Minibinder mutations against the aspartate carbamoyltransferase regulatory chain

A methionine in a beta strand was the most distinctive residue of this site, offering the starting binder both a backbone to hydrogen-bond with and a hydrophobic side chain to lean against. It belonged to the target, the aspartate carbamoyltransferase regulatory chain from the TACK group of archaea.

Target sequence: MNEDTMLVQRIANGTVVDHIPAGRALSVLRLLGEPQKRGVRVAIVMNVKSSKMGVKDLVKVEGLEIEEQTAQRLALIAPQATINIIREYEVVQKTKAVPPEVVYALLKCVSSSCITNKEREPLVTTFYRRSHKPLVYSCRYCGRDIDENEISEQLIGVSL

Starting sequence of the 94-residue minibinder: RRRLFFGYRFRDPDSGDELYIAILRDEEDEEDFQLVVVAWANSEDSFLFFLDLLAEFLYYLEKVMGRSPEELDEALRAIAKDHDLELEEIYEER

Structure prediction before any mutation:
Amino acid sequence: MNEDTMLVQRIANGTVVDHIPAGRALSVLRLLGEPQKRGVRVAIVMNVKSSKMGVKDLVKVEGLEIEEQTAQRLALIAPQATINIIREYEVVQKTKAVPPEVVYALLKCVSSSCITNKEREPLVTTFYRRSHKPLVYSCRYCGRDIDENEISEQLIGVSL
Amino acid sequence: RRRLFFGYRFRDPDSGDELYIAILRDEEDEEDFQLVVVAWANSEDSFLFFLDLLAEFLYYLEKVMGRSPEELDEALRAIAKDHDLELEEIYEER
């Protein structure tokens, strides 16, 4: 191991997701998806002091430029996240994650009586954003609200 | 300012993949930790494996928050043993 390679270095090309709520970096990384190329370097920095959030996490992934759809999904578990696209060691695009107005298929209604939770019902779940701060979505089919904690529990608890 | 409190490098001898885990501590506030993880994955399967390994480590770290460097060392060595990984302790540089 070269000591210089142990440090969290600037990346030449890829994505840096900043302002992740502390403890959610791994969930963010899983949501970004598997790299398509071999030899990918990934860095995670956790429990970073932040004037904006108190404490935050940060993820850097080489060779990955995320799509708008992925950025929208990311906002469900990191609604204050800043997404930086890096090319030639420069930030070429910086955007804030914005929770989507509509979420399809990703979330499950928490009401056991909802038609989407009935056995052998192939309905695609649909949730409409009711509020951004606090983050709240409502089920299209039964109107049950789910909040940021319930959303995070579903998305973080999905991975083993 | 920041200094290495705890650092280990895991290496898969078959693939040559590496995972670096370091805890940096603020010299003035012992409760102020940063966790730095850097992974070099040479295949898609290695990447998923390192994600799972990291999740296992974070599970232990969360359970043992506030524990000593010795307890963290024991956890990382157990993880390395369970996965047949080489483990090397990293020492602070000047």

All structures and binding outcomes described here were computed, and none was measured.

In the starting model, the binder's third strand paired with the target strand running from Val40 to that methionine, Met46. Beside it, the binder's first helix lay across target Leu26, Leu29 and Arg30 and reached the loop holding Glu34 and Pro35. Each design was made from, and compared with, the best sequence so far, called the parent sequence.

The mutation E93D left predicted affinity essentially unchanged. Binder Glu93 sat in a loop near the C terminus with no lasting hold on the target, and the shorter aspartate, which has the same charge, had none either. The starting sequence remained the parent.

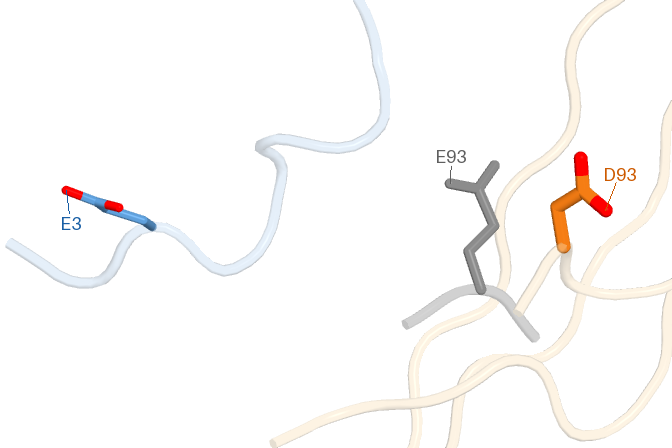
E93D is shown with target Glu3, with the old side chain in gray, the new one in orange and the target residue in blue. Only one of the repeated predictions is pictured each time, with dashes for its possible hydrogen bonds; the description keeps to bonds found in a majority of the models.

L35V was predicted to strengthen binding. In the binder's third strand, Leu35 and Val35 alike paired with the backbone of target Met46 and rested against its side chain, so the local contacts did not explain the gain. Valine branches at its beta carbon and favors strands, and it may have steadied the pairing. Elsewhere, binder Arg2 gained a hydrogen bond to the backbone of target Asn47 and contact with Lys49, and binder Tyr20 met target Leu7. Binder Gln34 and Glu44 eased away from target Val48 and Glu34, respectively. L35V was carried forward.

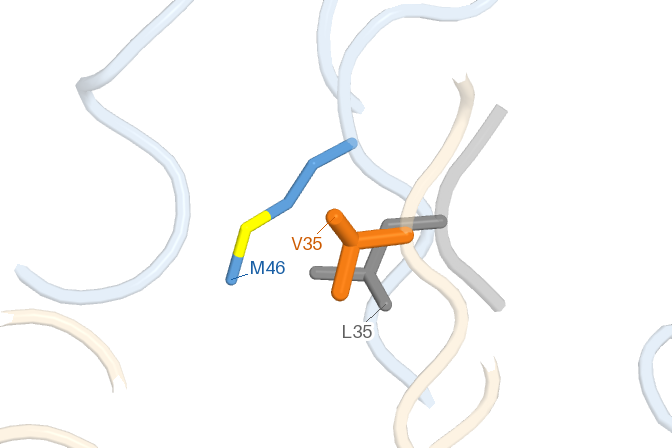
L35V is shown with target Met46.

With F33I+L58G, the modelled interaction got weaker. In the third strand, binder Phe33 had only grazed target Asn47, whereas Ile33 hydrogen-bonded to it through the backbone. In the first helix, Leu58 had covered target Leu26 and Met46, and glycine gave up both. Binder Arg2 also lost target Asn47 and Lys49. Trading a hydrophobic side chain for a residue that destabilizes helices was a plausible cause, although the mutations were not tested separately. Neither was kept.

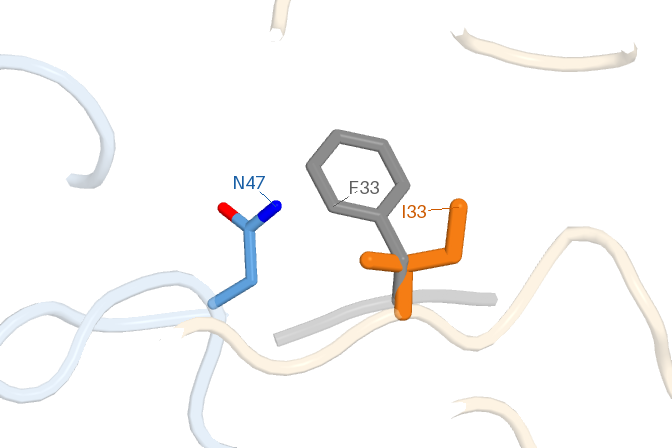
F33I is shown with target Asn47.

Predicted affinity increased with F33Y+Q34M. Binder Tyr33 formed a backbone hydrogen bond to target Asn47, which Phe33 had merely brushed. Its strand neighbor Gln34 had touched target Val45, and Met34 reached both Val45 and Val48. Binder Glu44 also returned to target Glu34. A flexible, nonpolar methionine probably suited the valines better than an amide did, but the gain belonged to the pair. Both mutations joined L35V in the parent sequence.

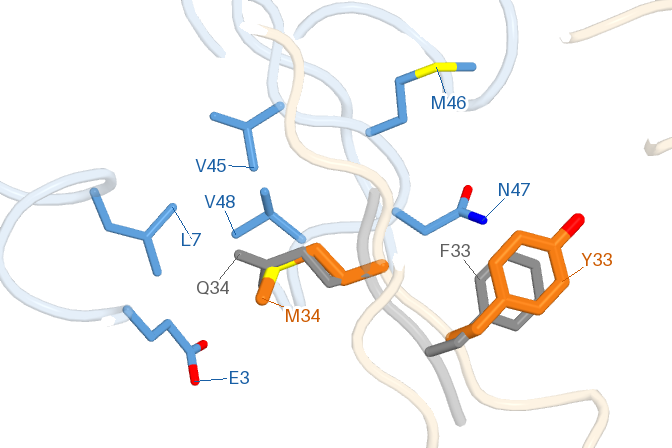
F33Y+Q34M is shown with target residues including Val45, Met46, Asn47 and Val48.

W40Y+F47Y was computed to be about neutral. In the third strand, binder Trp40 had spanned target Gly39, Val40 and Arg41, while tyrosine held only Arg41. In the first helix, Phe47 had nestled among target Leu29, Gly33, Glu34, Pro35 and Val42, and tyrosine kept Glu34, Pro35 and Val42. Binder Leu51 added a backbone hydrogen bond to target Arg30. The new aromatic rings apparently preserved enough of the fit, and the parent sequence stayed as it was.

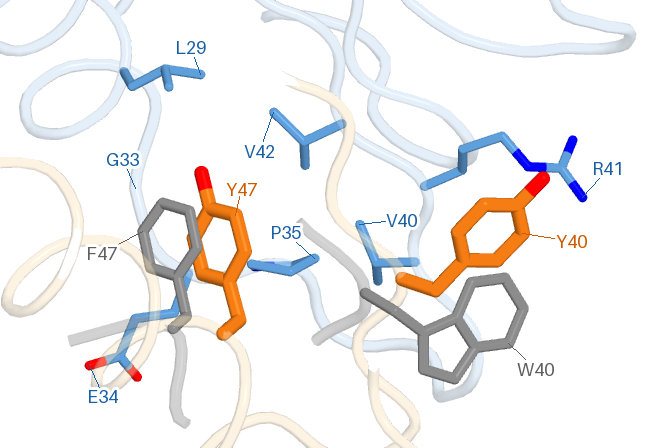
W40Y+F47Y is shown with target Leu29, Gly33, Glu34, Pro35, Val40, Arg41 and Val42.

For M34H+A39M, predicted affinity was lower. Binder His34 kept target Val48 but lost Val45, perhaps because a rigid, more polar ring followed that surface less well than methionine. Farther along the strand, Met39 retained alanine's backbone pairing with target Val42 and added no side-chain contact. Binder Phe47 lost Val42, and binder Arg2 let go of target Asn47 and Lys49. Either mutation could have been responsible, and both were dropped.

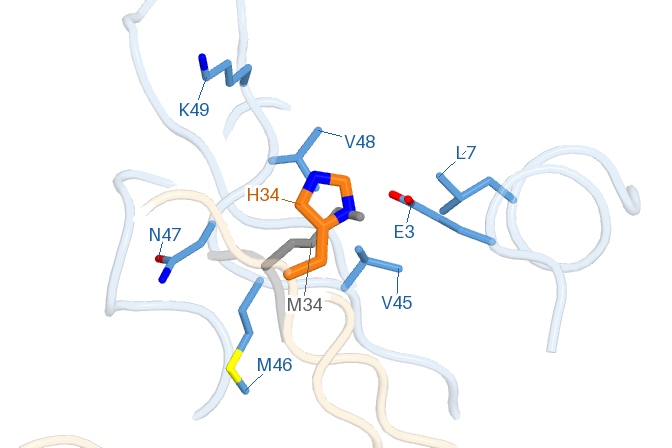
M34H is shown with target Glu3, Leu7 and the stretch from Val45 to Lys49.

Y33F+F47L made little difference to the modelled interaction. Binder Phe33 kept the backbone hydrogen bond to target Asn47, so that bond did not require the tyrosine hydroxyl. Binder Leu47 stayed against target Leu29, Gly33 and Glu34, lost Pro35 and Val42, and gained a backbone hydrogen bond to Glu34. Binder Glu44 moved away from the like charge of Glu34, which may have offset the smaller footprint. The design was not carried forward.

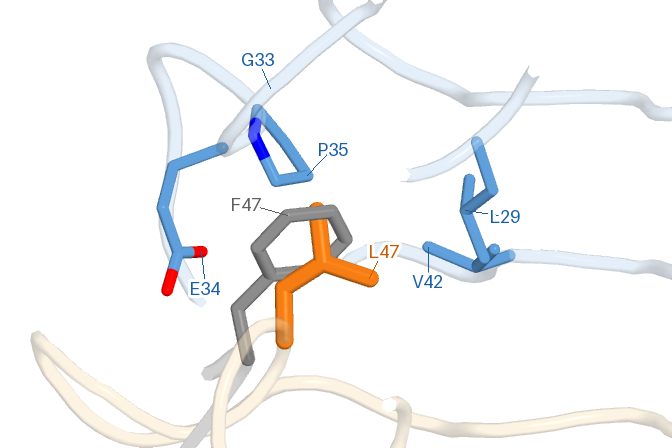
F47L is shown with target Leu29, Gly33, Glu34, Pro35 and Val42.

L24P+V38T was computed to be strongly unfavorable. Binder Leu24, in the second strand, had made no stable target contact, and Pro24 touched target Leu7. In the third strand, Thr38 skimmed target Arg41, Val42 and Ala43 just as valine had. Binder Phe5 and Val36 gained target Leu7 and Val8, respectively, while binder Arg2 lost Asn47 and Lys49. Contacts at the mutated positions did not account for so large a loss. Proline lacks the amide hydrogen used in sheet pairing, so it may have distorted the binder's own fold. The parent sequence was retained.

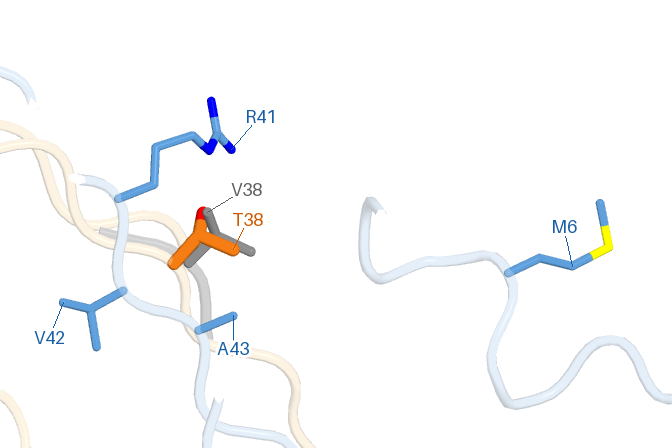
V38T is shown with target Met6, Arg41, Val42 and Ala43.

Predicted affinity decreased sharply with L24P+A39K. Neither leucine nor proline at binder position 24 engaged the target. Ala39 had paired with the backbone of target Val42, but Lys39 lost that pairing and only grazed Val40 and Arg41. The binder shifted on the target, its Asp32 lost a salt bridge to target Lys49, and Arg2 again came away. Proline may have strained the sheet, and a charged lysine may have been a poor neighbor for the nonpolar Val42. This design was discarded.

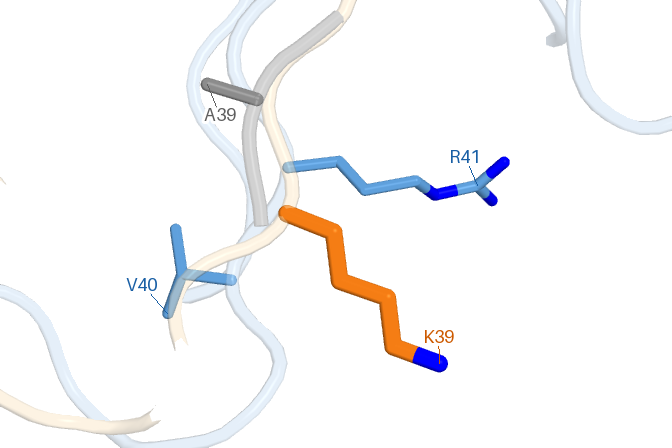
A39K is shown with target Val40 and Arg41, with the old binder laid onto the new pose.

The modelled interaction got stronger with R3K+A39F. Binder position 3, in the first strand, had no persistent target contact as arginine or lysine. Phe39 kept the backbone pairing with target Val42 and also laid its side chain against that valine, which neither alanine nor methionine had done. The added hydrophobic contact was the likelier explanation, though an effect of R3K could not be excluded. Both mutations entered the parent sequence.

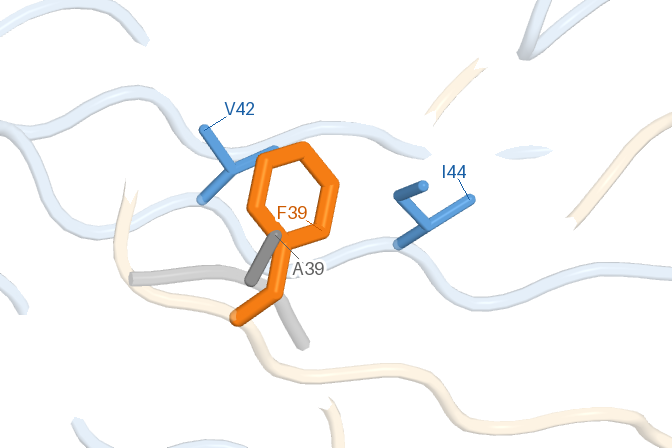
A39F is shown with target Val42 and Ile44.

L24P+N42A was predicted to weaken binding. Binder Leu24 had lightly touched target Leu7 in this parent, and proline did not. In the loop after the third strand, Asn42 had brushed target Gly39, and alanine brushed Arg38 as well. Binder Asp29 gained a salt bridge to target Lys49, while binder Arg2 lost its hold on Asn47 and Lys49. L24P had now accompanied a loss with three different partners, which pointed toward the proline. The pair was not kept.

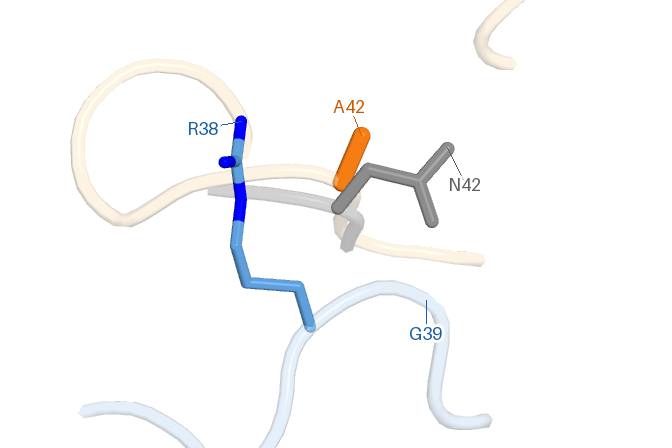
N42A is shown with target Arg38 and Gly39.

With N42A+L58M, predicted affinity held about level. Binder Ala42 stayed at the fringe of target Gly39, as asparagine had, supporting the inference that proline caused the preceding loss. In the first helix, Met58 kept leucine's contact with target Met46 but not with Leu26. Unlike glycine, methionine is hydrophobic and favors helices, which may have been sufficient. The parent sequence did not change.

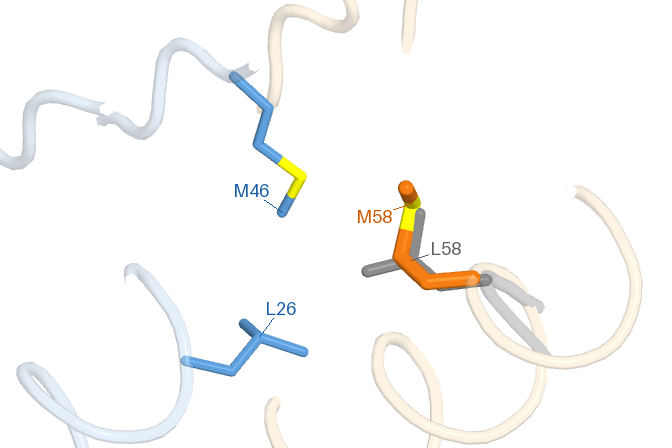
L58M is shown with target Leu26 and Met46.

Predicted affinity was far lower for F47A. Binder Phe47 had filled the space bounded by target Leu29, Gly33, Glu34, Pro35 and Val42, and alanine held none of them. New contacts from binder Val38, Phe39 and Trp40 to target Ala43, Leu29 and Val40, respectively, did not compensate. This single mutation isolated the value of the side chain. Since designs with tyrosine or leucine had been tolerated, the position seemed to need hydrophobic bulk more than a particular ring. Phe47 stayed.

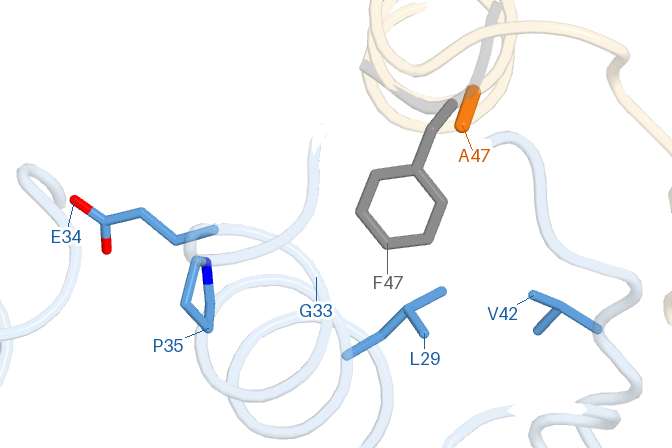
F47A is shown with target Leu29, Gly33, Glu34, Pro35 and Val42.

F39G made the modelled interaction much weaker. Binder Gly39 still paired with the backbone of target Val42, but the side-chain contact was gone. Binder Val37 also stopped resting against target Ile44, and binder Asp52 lost its salt bridge to target Arg30. Backbone pairing alone appeared insufficient here, although glycine's flexibility may have loosened the strand and added to the cost of removing the ring. Phe39 was retained.

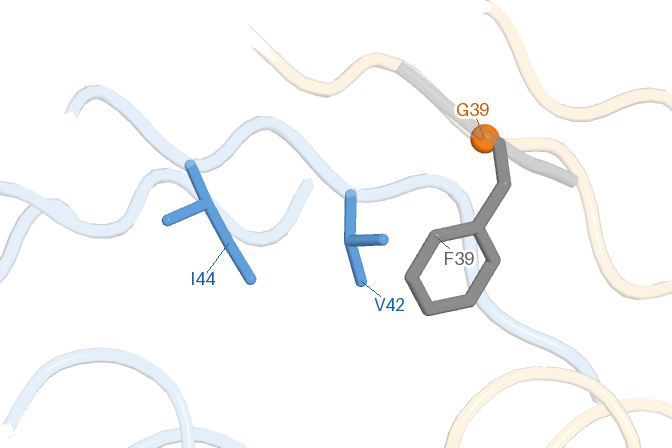
F39G is shown with target Val42 and Ile44.

A41G+E44D was computed to be unfavorable. At the end of the third strand, binder Gly41 kept alanine's backbone pairing with target Val40 and extended it to Gly39. In the first helix, Glu44 had lain against the like-charged target Glu34, whereas Asp44 formed a salt bridge with Arg38. Binder Phe50 gained target Leu29 and Val42, but the salt bridge from binder Asp52 to target Arg30 disappeared. These mostly attractive changes explained the result poorly. The lost bridge may have mattered, as may glycine's low preference for strands and aspartate's for helices. Neither mutation was adopted.

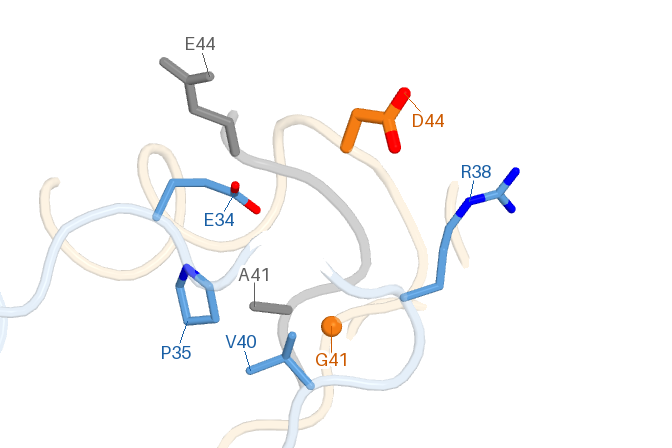
A41G+E44D is shown with target Glu34, Pro35, Arg38 and Val40.

V38L+F47Y was predicted to leave binding about the same. In the third strand, binder Leu38 traded valine's contact with target Arg41 for Ala43. Binder Tyr47 kept target Leu29, Gly33, Pro35 and Val42, exchanged Glu34 for Val40, and hydrogen-bonded to the Leu29 backbone. That bond may only have repaid the cost of taking a hydroxyl out of water. The parent sequence again stood.

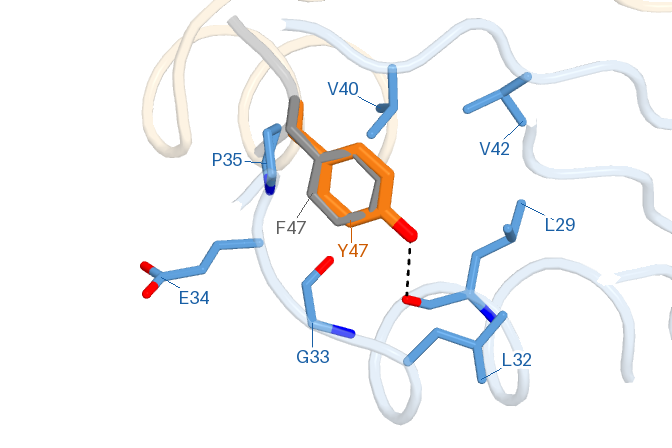
F47Y is shown with target Leu29, Leu32, Gly33, Glu34, Pro35, Val40 and Val42.

The best design overall carried R3K+F33Y+Q34M+L35V+A39F. Its predicted affinity was much higher than that of the starting sequence, and its interface was modelled with confidence.

Final sequence: RRKLFFGYRFRDPDSGDELYIAILRDEEDEEDYMVVVVFWANSEDSFLFFLDLLAEFLYYLEKVMGRSPEELDEALRAIAKDHDLELEEIYEER

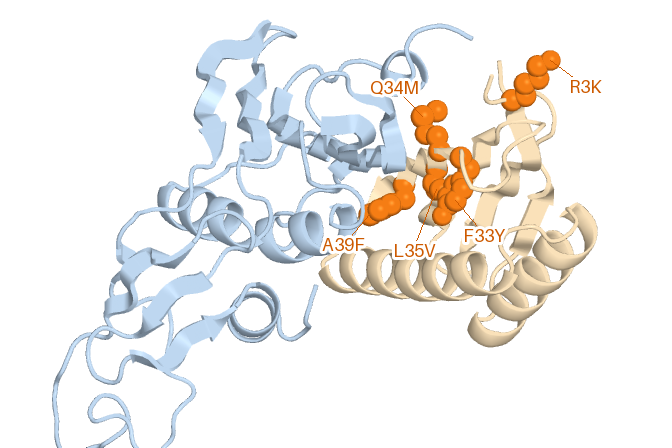
The whole final complex is shown with the target in pale blue, the binder in pale orange and the side chains that differ from the start as orange spheres.

The predictions favored a binder that paired a strand with the target and covered the adjoining nonpolar surface. Binder Val35, Val37, Phe39 and Ala41 carried the backbone pairing with target Met46, Ile44, Val42 and Val40, respectively, and either tyrosine or phenylalanine at position 33 allowed a backbone bond to target Asn47. Along that strand, valine was preferred over leucine at 35. The favored designs also had methionine at 34, against target Val45 and Val48, and phenylalanine at 39, against target Val42, though each arrived with a second mutation.

On the binder's first helix, the predictions favored a large, mostly hydrophobic side chain at 47, where phenylalanine, tyrosine and leucine all served, and leucine or methionine at 58, against target Met46. Binder Leu51 and Leu54 covered the target helix, while binder Asp52 and Asp32 formed salt bridges with target Arg30 and Lys49, and binder Arg2 reached target Asp4 and Asn47. None of those five binder positions was mutated, so their preferences remained untested. The clearest things to avoid were alanine at 47 and glycine at 39, followed by proline at 24 in the second strand. Lysine at 39 and glycine at 58 also looked unfavorable in the models, on the weaker evidence of paired mutations.